User: The target is a RelE/ParE family plasmid stabilization protein from Capnocytophaga: MSFSLIFHPRAEKELNDIIDYYNVFRENLGFEAYNEIVDYIETLKDFSFVVPKKYEEVRIFFTKRFHFGIHYIVLEELSEVIIIAIINTKQQIKEHQIFNRISDIKD

The starting antibody Fv is: VH: EVQLVESGGGLVQPGGSLRLSCAASGFIFGIYSMNWVRQAPGKGLEWVGEIANKRYGYTTHYAESVKGRFTISRDDSKNSLYLQMNSLKTEDTAVYYCARDSQLFRWRDHQLADLDPWGQGTTVTVSS VL: DIVMTQTPLSLSVTPGQPASISCKSSQSLLLRKYSTLLNWVLQKPGQSPQRLIYEASLRASGVPDRFSGSGSGTDFTLKISRVEAEDVGVYYCMQGLTPVTFGQGTKLEIK

Modelled complex:
């Protein structure tokens, strides 16, 4: 079963910020980071349930080269994957910000 | 600096053709969907159409008023967006803007447009 | 097509006074309770359009805090708490679903 990908606006902004950050160092580096992150996100259409929950209903899919955690939840009844955050793995997680984004999604 | 510069506008007779260009700089052009928006003299903004990036197959969508007459294309290697306008009518007279869709992702192949930035515009006049 | 209806279409304001512009969509712009596909765009005299508000309520970079957007679903409001001379222009609401549509525009003038 293939899931639809939905992006929280804050996660979209984080991806844009990541792209801008890496472009400071080299013109194509932001594009390479973008491609890895998006390729990992796209696999969640078919593999969303393979990654176990880390906290609450949140799952984290880790990229290999650029070291980002893709935080997401799965709404099985709607066949949807909601991308809620894209955070550097060496950065401390600010869980209250993640919970605020989850509350935007839930009833 | 993020920049979009349109060119190719001019005076053309009804039934004629014209090709507009939009040159992009200061951002990674190939990862964004791109849009054309026009504004007739003294009138409001009217969306003309859009083209998706390579990841979404370069799919296009058009406003009903231009469908079948206008074609949007892009060349990512040249950071350029194009609008081919055929069978032009006097009601196509407008300033034409290109605009970047800042939303990187589409939902089920639908655009979720958030247009920023806009170019400076190029003027097309269709008149006898 | 989603029809966007703005009121008023023209507004004349004394400097320092508030202004309010309404935008109504013919169907809900709320995507999954967490995203609202409503933008406000300003076109100053002789200039190209520029993004002012996105996601109904978020200010674009460089936009003064006297501008605020509110609303969800079908009813949206742009407010300017104290109008300044530089705020003159035409304000458009815009919805981002294909086909993209704009309100008719609201011309703001200084008295």
């Amino acid at each position: 079963m293939s899931f639809s990908l939905i992006f929280h606006p804050r996660a979209e902004k984080e991806l844009n910020d990541i792209i801008d950050y890496y472009n400071v160092f080299r013109e194509n580096l932001g594009f390479e980071a973008y491609n890895e992150i998006v390729d990992y996100i796209e696999t969640l259409k078919d593999f969303s349930f393979v990654v176990p929950k880390k906290y609450e209903e949140v799952r984290i899919f880790f990229t290999k080269r650029f070291h980002f955690g893709i935080h997401y939840i799965v709404l099985e009844e709607l066949s949807e994957v909601i991308i809620i955050a894209i955070i550097n793995t060496k950065q401390q997680i600010k869980e209250h910000q993640i919970f605020n984004r989850i509350s935007d999604i839930k009833d | 600096e993020v920049q979009l510069v349109e060119s190719g506008g001019g005076l053309v007779q009804p039934g004629g053709s014209l090709r507009l260009s939009c040159a992009a700089s200061g951002f990674i052009f190939g990862i964004y969907s791109m849009n054309w928006v026009r504004q007739a003299p003294g009138k409001g903004l009217e969306w003309v159409g859009e083209i998706a990036n390579k990841r979404y197959g370069y799919t296009t969508h058009y406003a009903e008023s231009v469908k079948g007459r206008f074609t949007i294309s892009r060349d990512d290697s040249k950071n350029s967006l194009y609008l081919q306008m055929n069978s032009l009518k006097t009601e196509d007279t407008a300033v034409y803007y290109c605009a970047r869709d800042s939303q990187l992702f589409r939902w089920r192949d639908h655009q979720l447009a958030d247009l920023d930035p806009w170019g400076q515009g190029t003027t097309v006049t269709v008149s006898s | 097509d989603i029809v966007m209806t703005q009121t008023p279409l023209s507004l004349s304001v004394t400097p320092g006074q508030p202004a309010s512009i309404s935008c109504k969509s013919s169907q809900s712009l709320l995507l999954r309770k967490y995203s609202t596909l409503l933008n406000w765009v300003l076109q100053k005299p002789g200039q190209s359009p520029q993004r002012l508000i996105y996601e109904a309520s978020l200010r674009a970079s460089g936009v003064p805090d006297r501008f605020s957007g509110s609303g969800s679903g079908t009813d949206f409001t742009l407010k300017i708490s104290r109008v300044e001379a530089e705020d003159v222009g035409v304000y458009y609401c815009m919805q981002g679903l294909t086909p993209v549509t704009f309100g008719q525009g609201t011309k703001l003038e200084i008295k």

Where do they meet?

Expert: The heavy chain (HC) covers target helices bearing Glu12, Leu15, Asn16, Phe31, Tyr34 and Val38, plus strand residues Ile6 and Phe7. The light chain (LC) lies around target Pro9, Glu80 and Ile105. Antibody residues carry HC or LC here, numbered sequentially along each chain. All structures and outcomes are computed predictions, and real binding may differ.

User: What does HC Leu104Val + Phe105Leu do?

Expert: In CDR-H3, HC Leu104 touches target Glu12, Leu15, Asn16 and Tyr34, and HC Phe105 touches target Phe7, Glu12, Leu15 and Val38. The variant ranks about level with the start, which remains the baseline. Valine keeps target Leu15 and Tyr34, and leucine keeps target Phe7, perhaps enough hydrophobic contact to compensate.

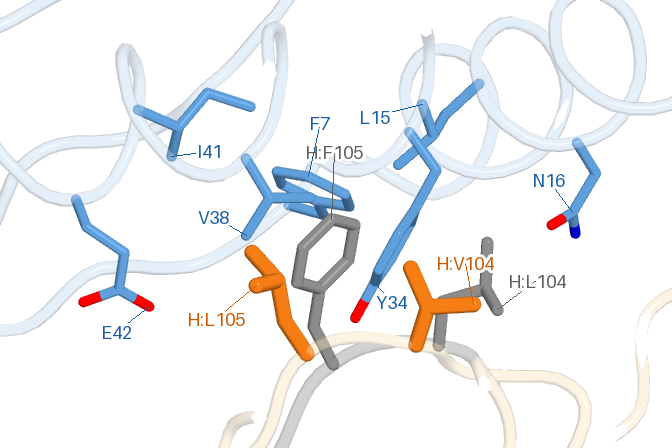
HC Leu104Val + Phe105Leu near target Phe7, Leu15 and Tyr34, with old side chains gray, new ones orange and target residues blue. The close-ups each come from a single predicted structure, whose polar contacts are dashed; the discussion ignores those that don't recur across predictions.

User: And HC Arg55Ser + Phe105Asn?

Expert: HC Arg55, in CDR-H2, rests on target Val38, as does HC Phe105. This step ranks worse. The model cannot place the variant reliably, so lost hydrophobic packing is only a guess.

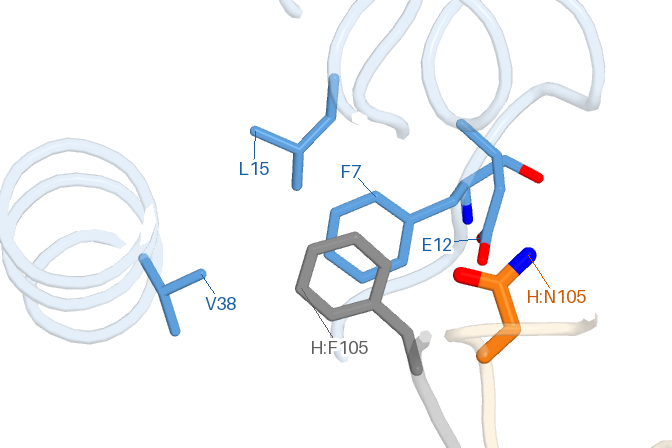
HC Phe105Asn, overlaid on the earlier pose, near target Phe7, Glu12, Leu15 and Val38.

User: What about HC Gln103Arg?

Expert: This CDR-H3 glutamine only grazes target Glu12. The replacement ranks far better and becomes the baseline. Arginine lies against Glu12 and forms a salt bridge, so charge pairing probably drives the gain.

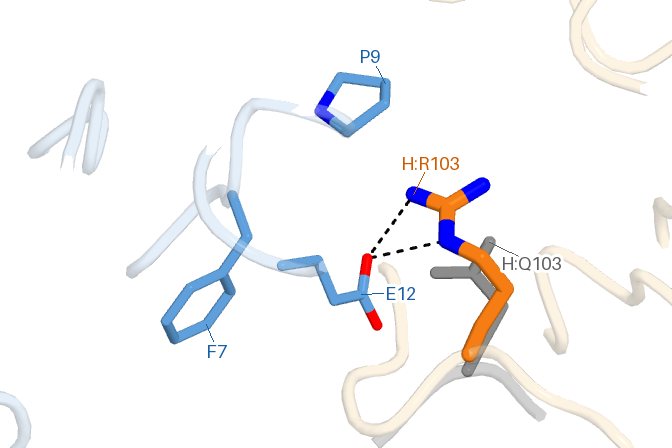
HC Gln103Arg beside target Phe7, Pro9 and Glu12.

User: How does HC Tyr32Glu fare?

Expert: This CDR-H1 tyrosine hydrogen-bonds to target Asn16. The variant scores far below the baseline. Glutamate finds no stable partner, and HC Arg55 loses target Tyr34. The Asn16 bond also vanishes in the first step, without penalty, so the added negative charge may matter more.

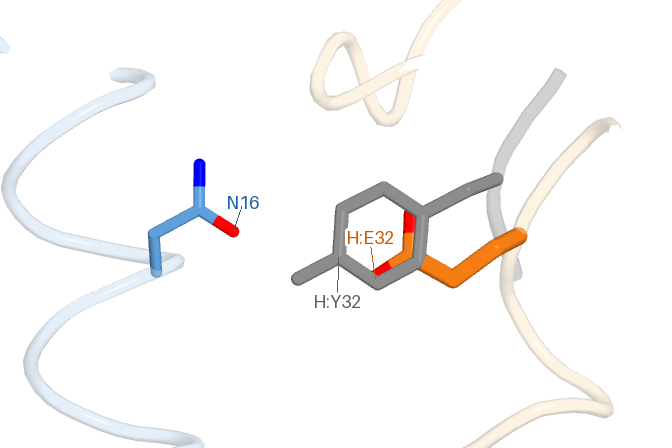
HC Tyr32Glu beside target Asn16.

User: And HC Phe105Gln + LC Glu55Ser?

Expert: HC Phe105 fills the patch around target Phe7, Leu15 and Val38, while LC Glu55, in CDR-L2, touches target Pro9. The pair is predicted to impair binding. Glutamine retains only Phe7, adding a bond to its backbone, and serine loses steady contact. Either loss could contribute.

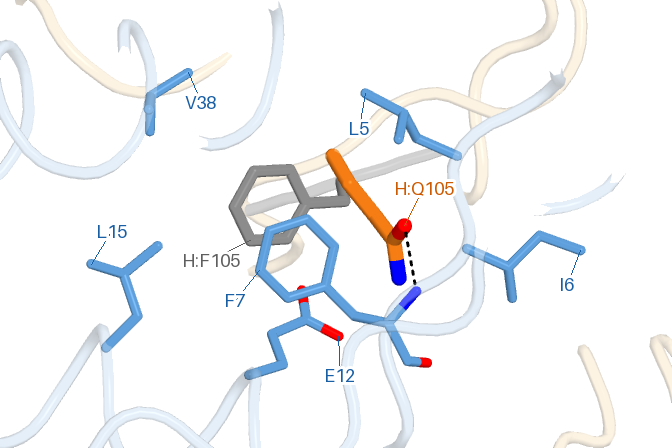
HC Phe105Gln near target Phe7, Leu15 and Val38.

User: What does HC Ser102Leu + Trp107Tyr do?

Expert: In CDR-H3, the serine brushes target Asn16 and the tryptophan rests on target Ile6. This step ranks better, and both replacements carry forward. Leucine's backbone bonds to Asn16, and tyrosine keeps Ile6. HC Arg108 gains a salt bridge to target Glu80 and LC Tyr54 reaches target Lys13, suggesting the loops settle differently, though neither replacement can be credited alone.

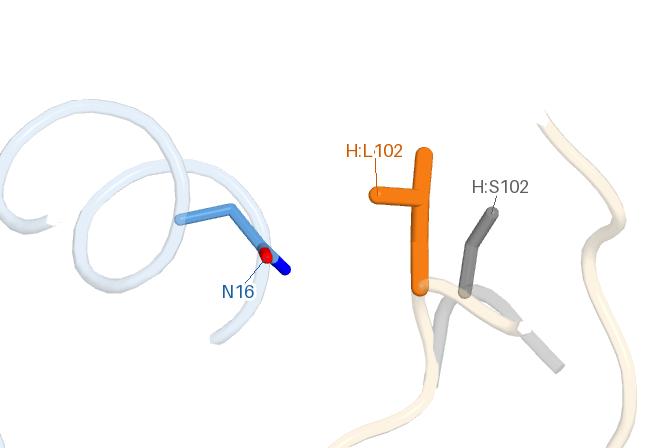
HC Ser102Leu beside target Asn16.

User: And HC Phe105Met + LC Ser35Asp?

Expert: HC Phe105 occupies its hydrophobic patch, and LC Ser35, in CDR-L1, touches target Pro9. The ranking is essentially unchanged, so the baseline stays. Methionine keeps target Phe7 and Val38, aspartate keeps Pro9, and LC Glu55 gains a salt bridge to target Arg10. A flexible hydrophobic chain may substitute for the ring.

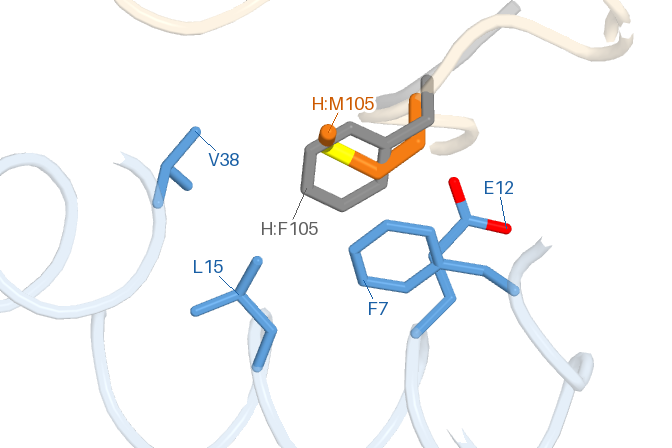
HC Phe105Met near target Phe7, Glu12, Leu15 and Val38.

User: What about HC Arg103His + Phe105Lys?

Expert: The arginine pairs with target Glu12, which the phenylalanine also touches from its patch. By the model, this variant is far less likely to bind. Histidine offers Glu12 a hydrogen bond without the salt bridge, and lysine touches only target Leu5 and Phe7. Weaker charge pairing and a charge near hydrophobic residues may both hurt.

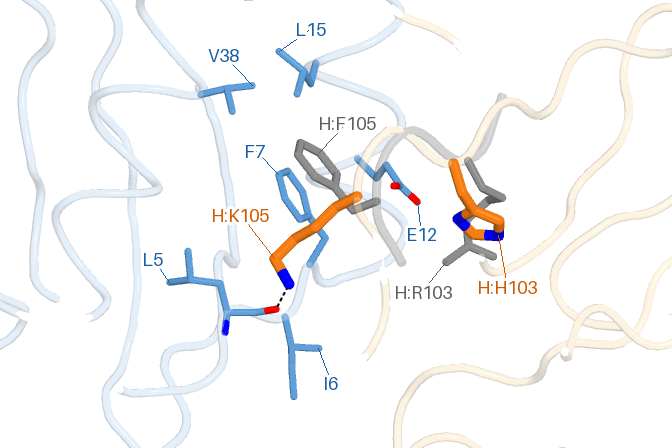
HC Arg103His + Phe105Lys near target Leu5, Phe7 and Glu12.

User: And HC Leu104His?

Expert: The leucine lies against target Leu15 and Asn16, its backbone bonded to target Glu12. Histidine scores below it. The ring bonds to Asn16, but HC Tyr32 loses that partner and HC Phe105 loses Glu12, suggesting that it disturbs its neighbours.

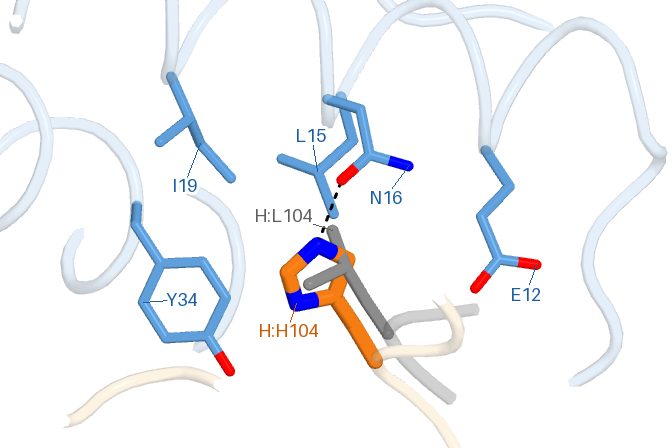
HC Leu104His near target Leu15, Asn16 and Tyr34.

User: How does HC Ile28Glu + Arg103Trp fare?

Expert: HC Ile28, in CDR-H1, covers target Asn23, Gly30 and Phe31, while HC Arg103 pairs with target Glu12. The step ranks far worse. Glutamate keeps only Phe31, and tryptophan touches target Pro9 and Glu12 without a complementary charge. HC Arg55 also switches from target Asp39 to Glu42. Lost packing and charge pairing plausibly share the blame.

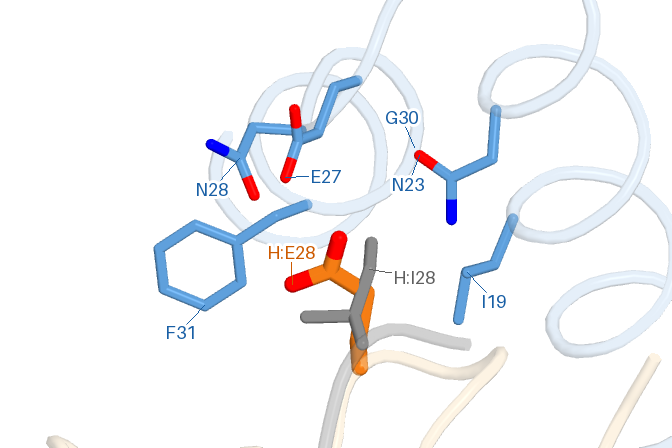
HC Ile28Glu near target Asn23, Gly30 and Phe31.

User: And HC Arg103Gly + LC Leu58Thr?

Expert: The arginine holds target Glu12, and LC Leu58, in CDR-L2, skims target Arg10. Together the replacements are predicted to impair binding. Glycine hardly reaches Glu12 and threonine has no lasting contact. The missing salt bridge is a likely cause, though it is not isolated here.

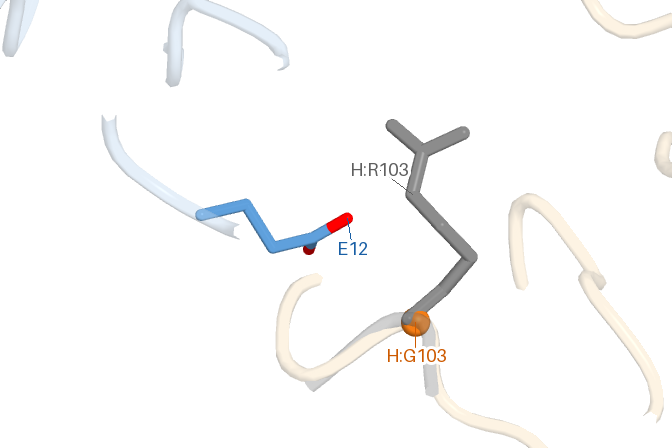
HC Arg103Gly beside target Glu12.

User: What does HC Gly26Gln + Leu104Tyr do?

Expert: HC Gly26, in CDR-H1, grazes target Asn23, and HC Leu104 sits on target Leu15 and Asn16. The variant scores far below the baseline. Glutamine makes no stable contact. Tyrosine reaches further, to target Ile19 and Tyr34, but HC Leu102 loses its Asn16 bond and HC Phe105 loses target Glu12. Crowding may outweigh the extra contact.

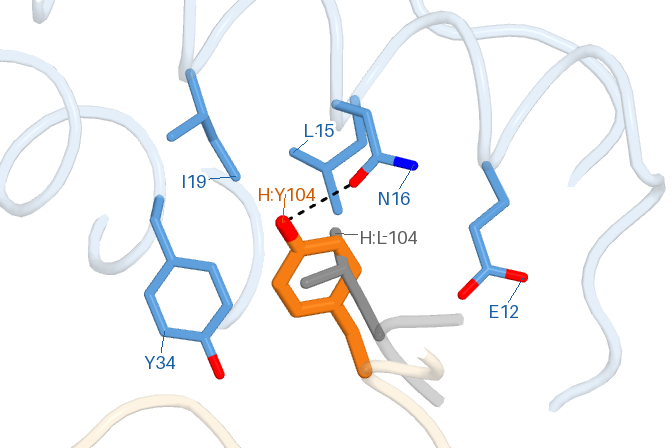
HC Leu104Tyr near target Leu15, Asn16, Ile19 and Tyr34.

User: And HC Arg55Asn + LC Ser35Phe?

Expert: HC Arg55 now hydrogen-bonds to target Tyr34 and Asn35, touches target Val38 and pairs with target Asp39. LC Ser35 touches target Pro9. This step ranks worse. Asparagine keeps only the bond to target Tyr34, while phenylalanine adds target Ile6. Losing arginine's reach and charge may outweigh that addition.

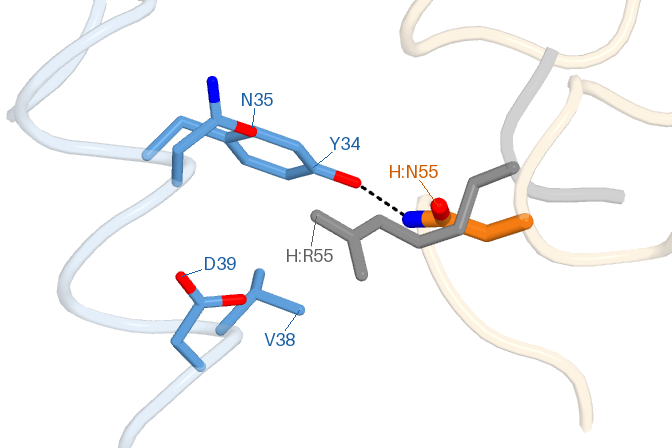
HC Arg55Asn near target Tyr34, Asn35, Val38 and Asp39.

User: What about HC Arg108Lys + LC Tyr34Phe?

Expert: HC Arg108, in CDR-H3, pairs with target Glu80, and LC Tyr34, in CDR-L1, touches target His8, Pro9, Asp104 and Ile105. The pair is predicted to improve binding and becomes the baseline. Lysine keeps the salt bridge, while phenylalanine trades Asp104 for target Ile82 and Ile102. Dropping the hydroxyl may suit those nonpolar neighbours, but either replacement could contribute.

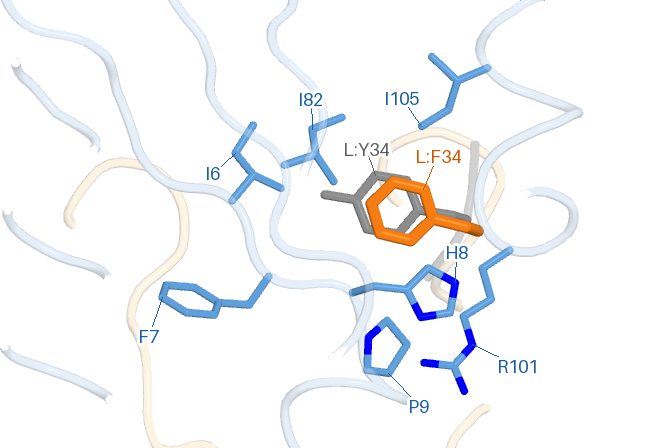
LC Tyr34Phe near target His8, Pro9, Ile82 and Ile105.

User: And HC Phe105Ile?

Expert: The phenylalanine spans target Phe7, Glu12, Leu15 and Val38. Isoleucine ranks worse, keeping only Phe7 and Val38. Contacts alone don't explain this, since the leucine and methionine variants also shed some yet hold level. Branching near the backbone may fit poorly.

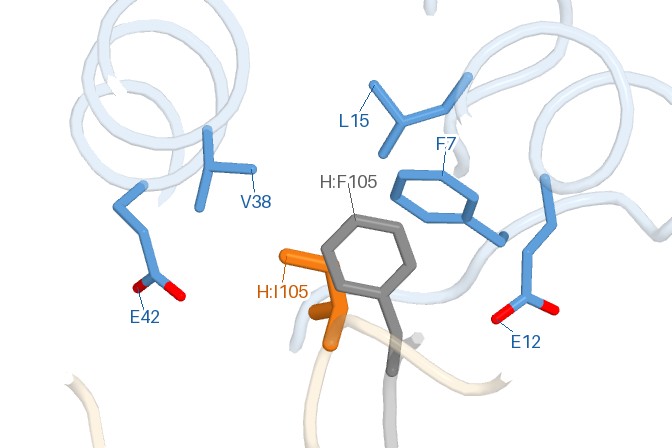
HC Phe105Ile near target Phe7, Glu12, Leu15 and Val38.

User: Which design ranks best overall?

Expert: The one carrying HC Ser102Leu + Gln103Arg + Trp107Tyr + Arg108Lys and LC Tyr34Phe, which scores far above the start: VH: EVQLVESGGGLVQPGGSLRLSCAASGFIFGIYSMNWVRQAPGKGLEWVGEIANKRYGYTTHYAESVKGRFTISRDDSKNSLYLQMNSLKTEDTAVYYCARDLRLFRYKDHQLADLDPWGQGTTVTVSS VL: DIVMTQTPLSLSVTPGQPASISCKSSQSLLLRKFSTLLNWVLQKPGQSPQRLIYEASLRASGVPDRFSGSGSGTDFTLKISRVEAEDVGVYYCMQGLTPVTFGQGTKLEIK

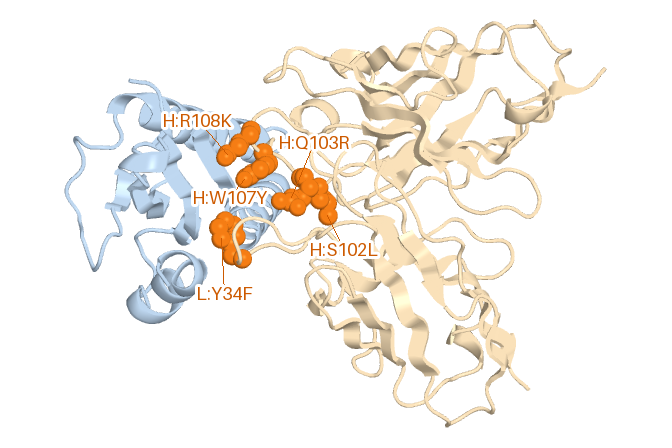
The final complex, with the target pale blue, the binder pale orange and side chains differing from the start as orange spheres.

User: What does this target want from a binder?

Expert: The predictions most clearly favor arginine at HC 103, facing target Glu12. Beside it, they favor a modest aliphatic residue at HC 104 and phenylalanine at HC 105, where leucine and methionine are tolerated in paired replacements.

Around that core, they favor tyrosine at HC 32 and, on evidence from pairs, hydrophobic HC Ile28, long, positive HC Arg55, and HC Leu102 with Tyr107. The best design also sets positive HC Lys108 against target Glu80 and nonpolar LC Phe34 among target isoleucines.

They disfavor losing the charge at HC 103, histidine or tyrosine at HC 104, polar residues or isoleucine at HC 105, and glutamate at HC 28 or 32.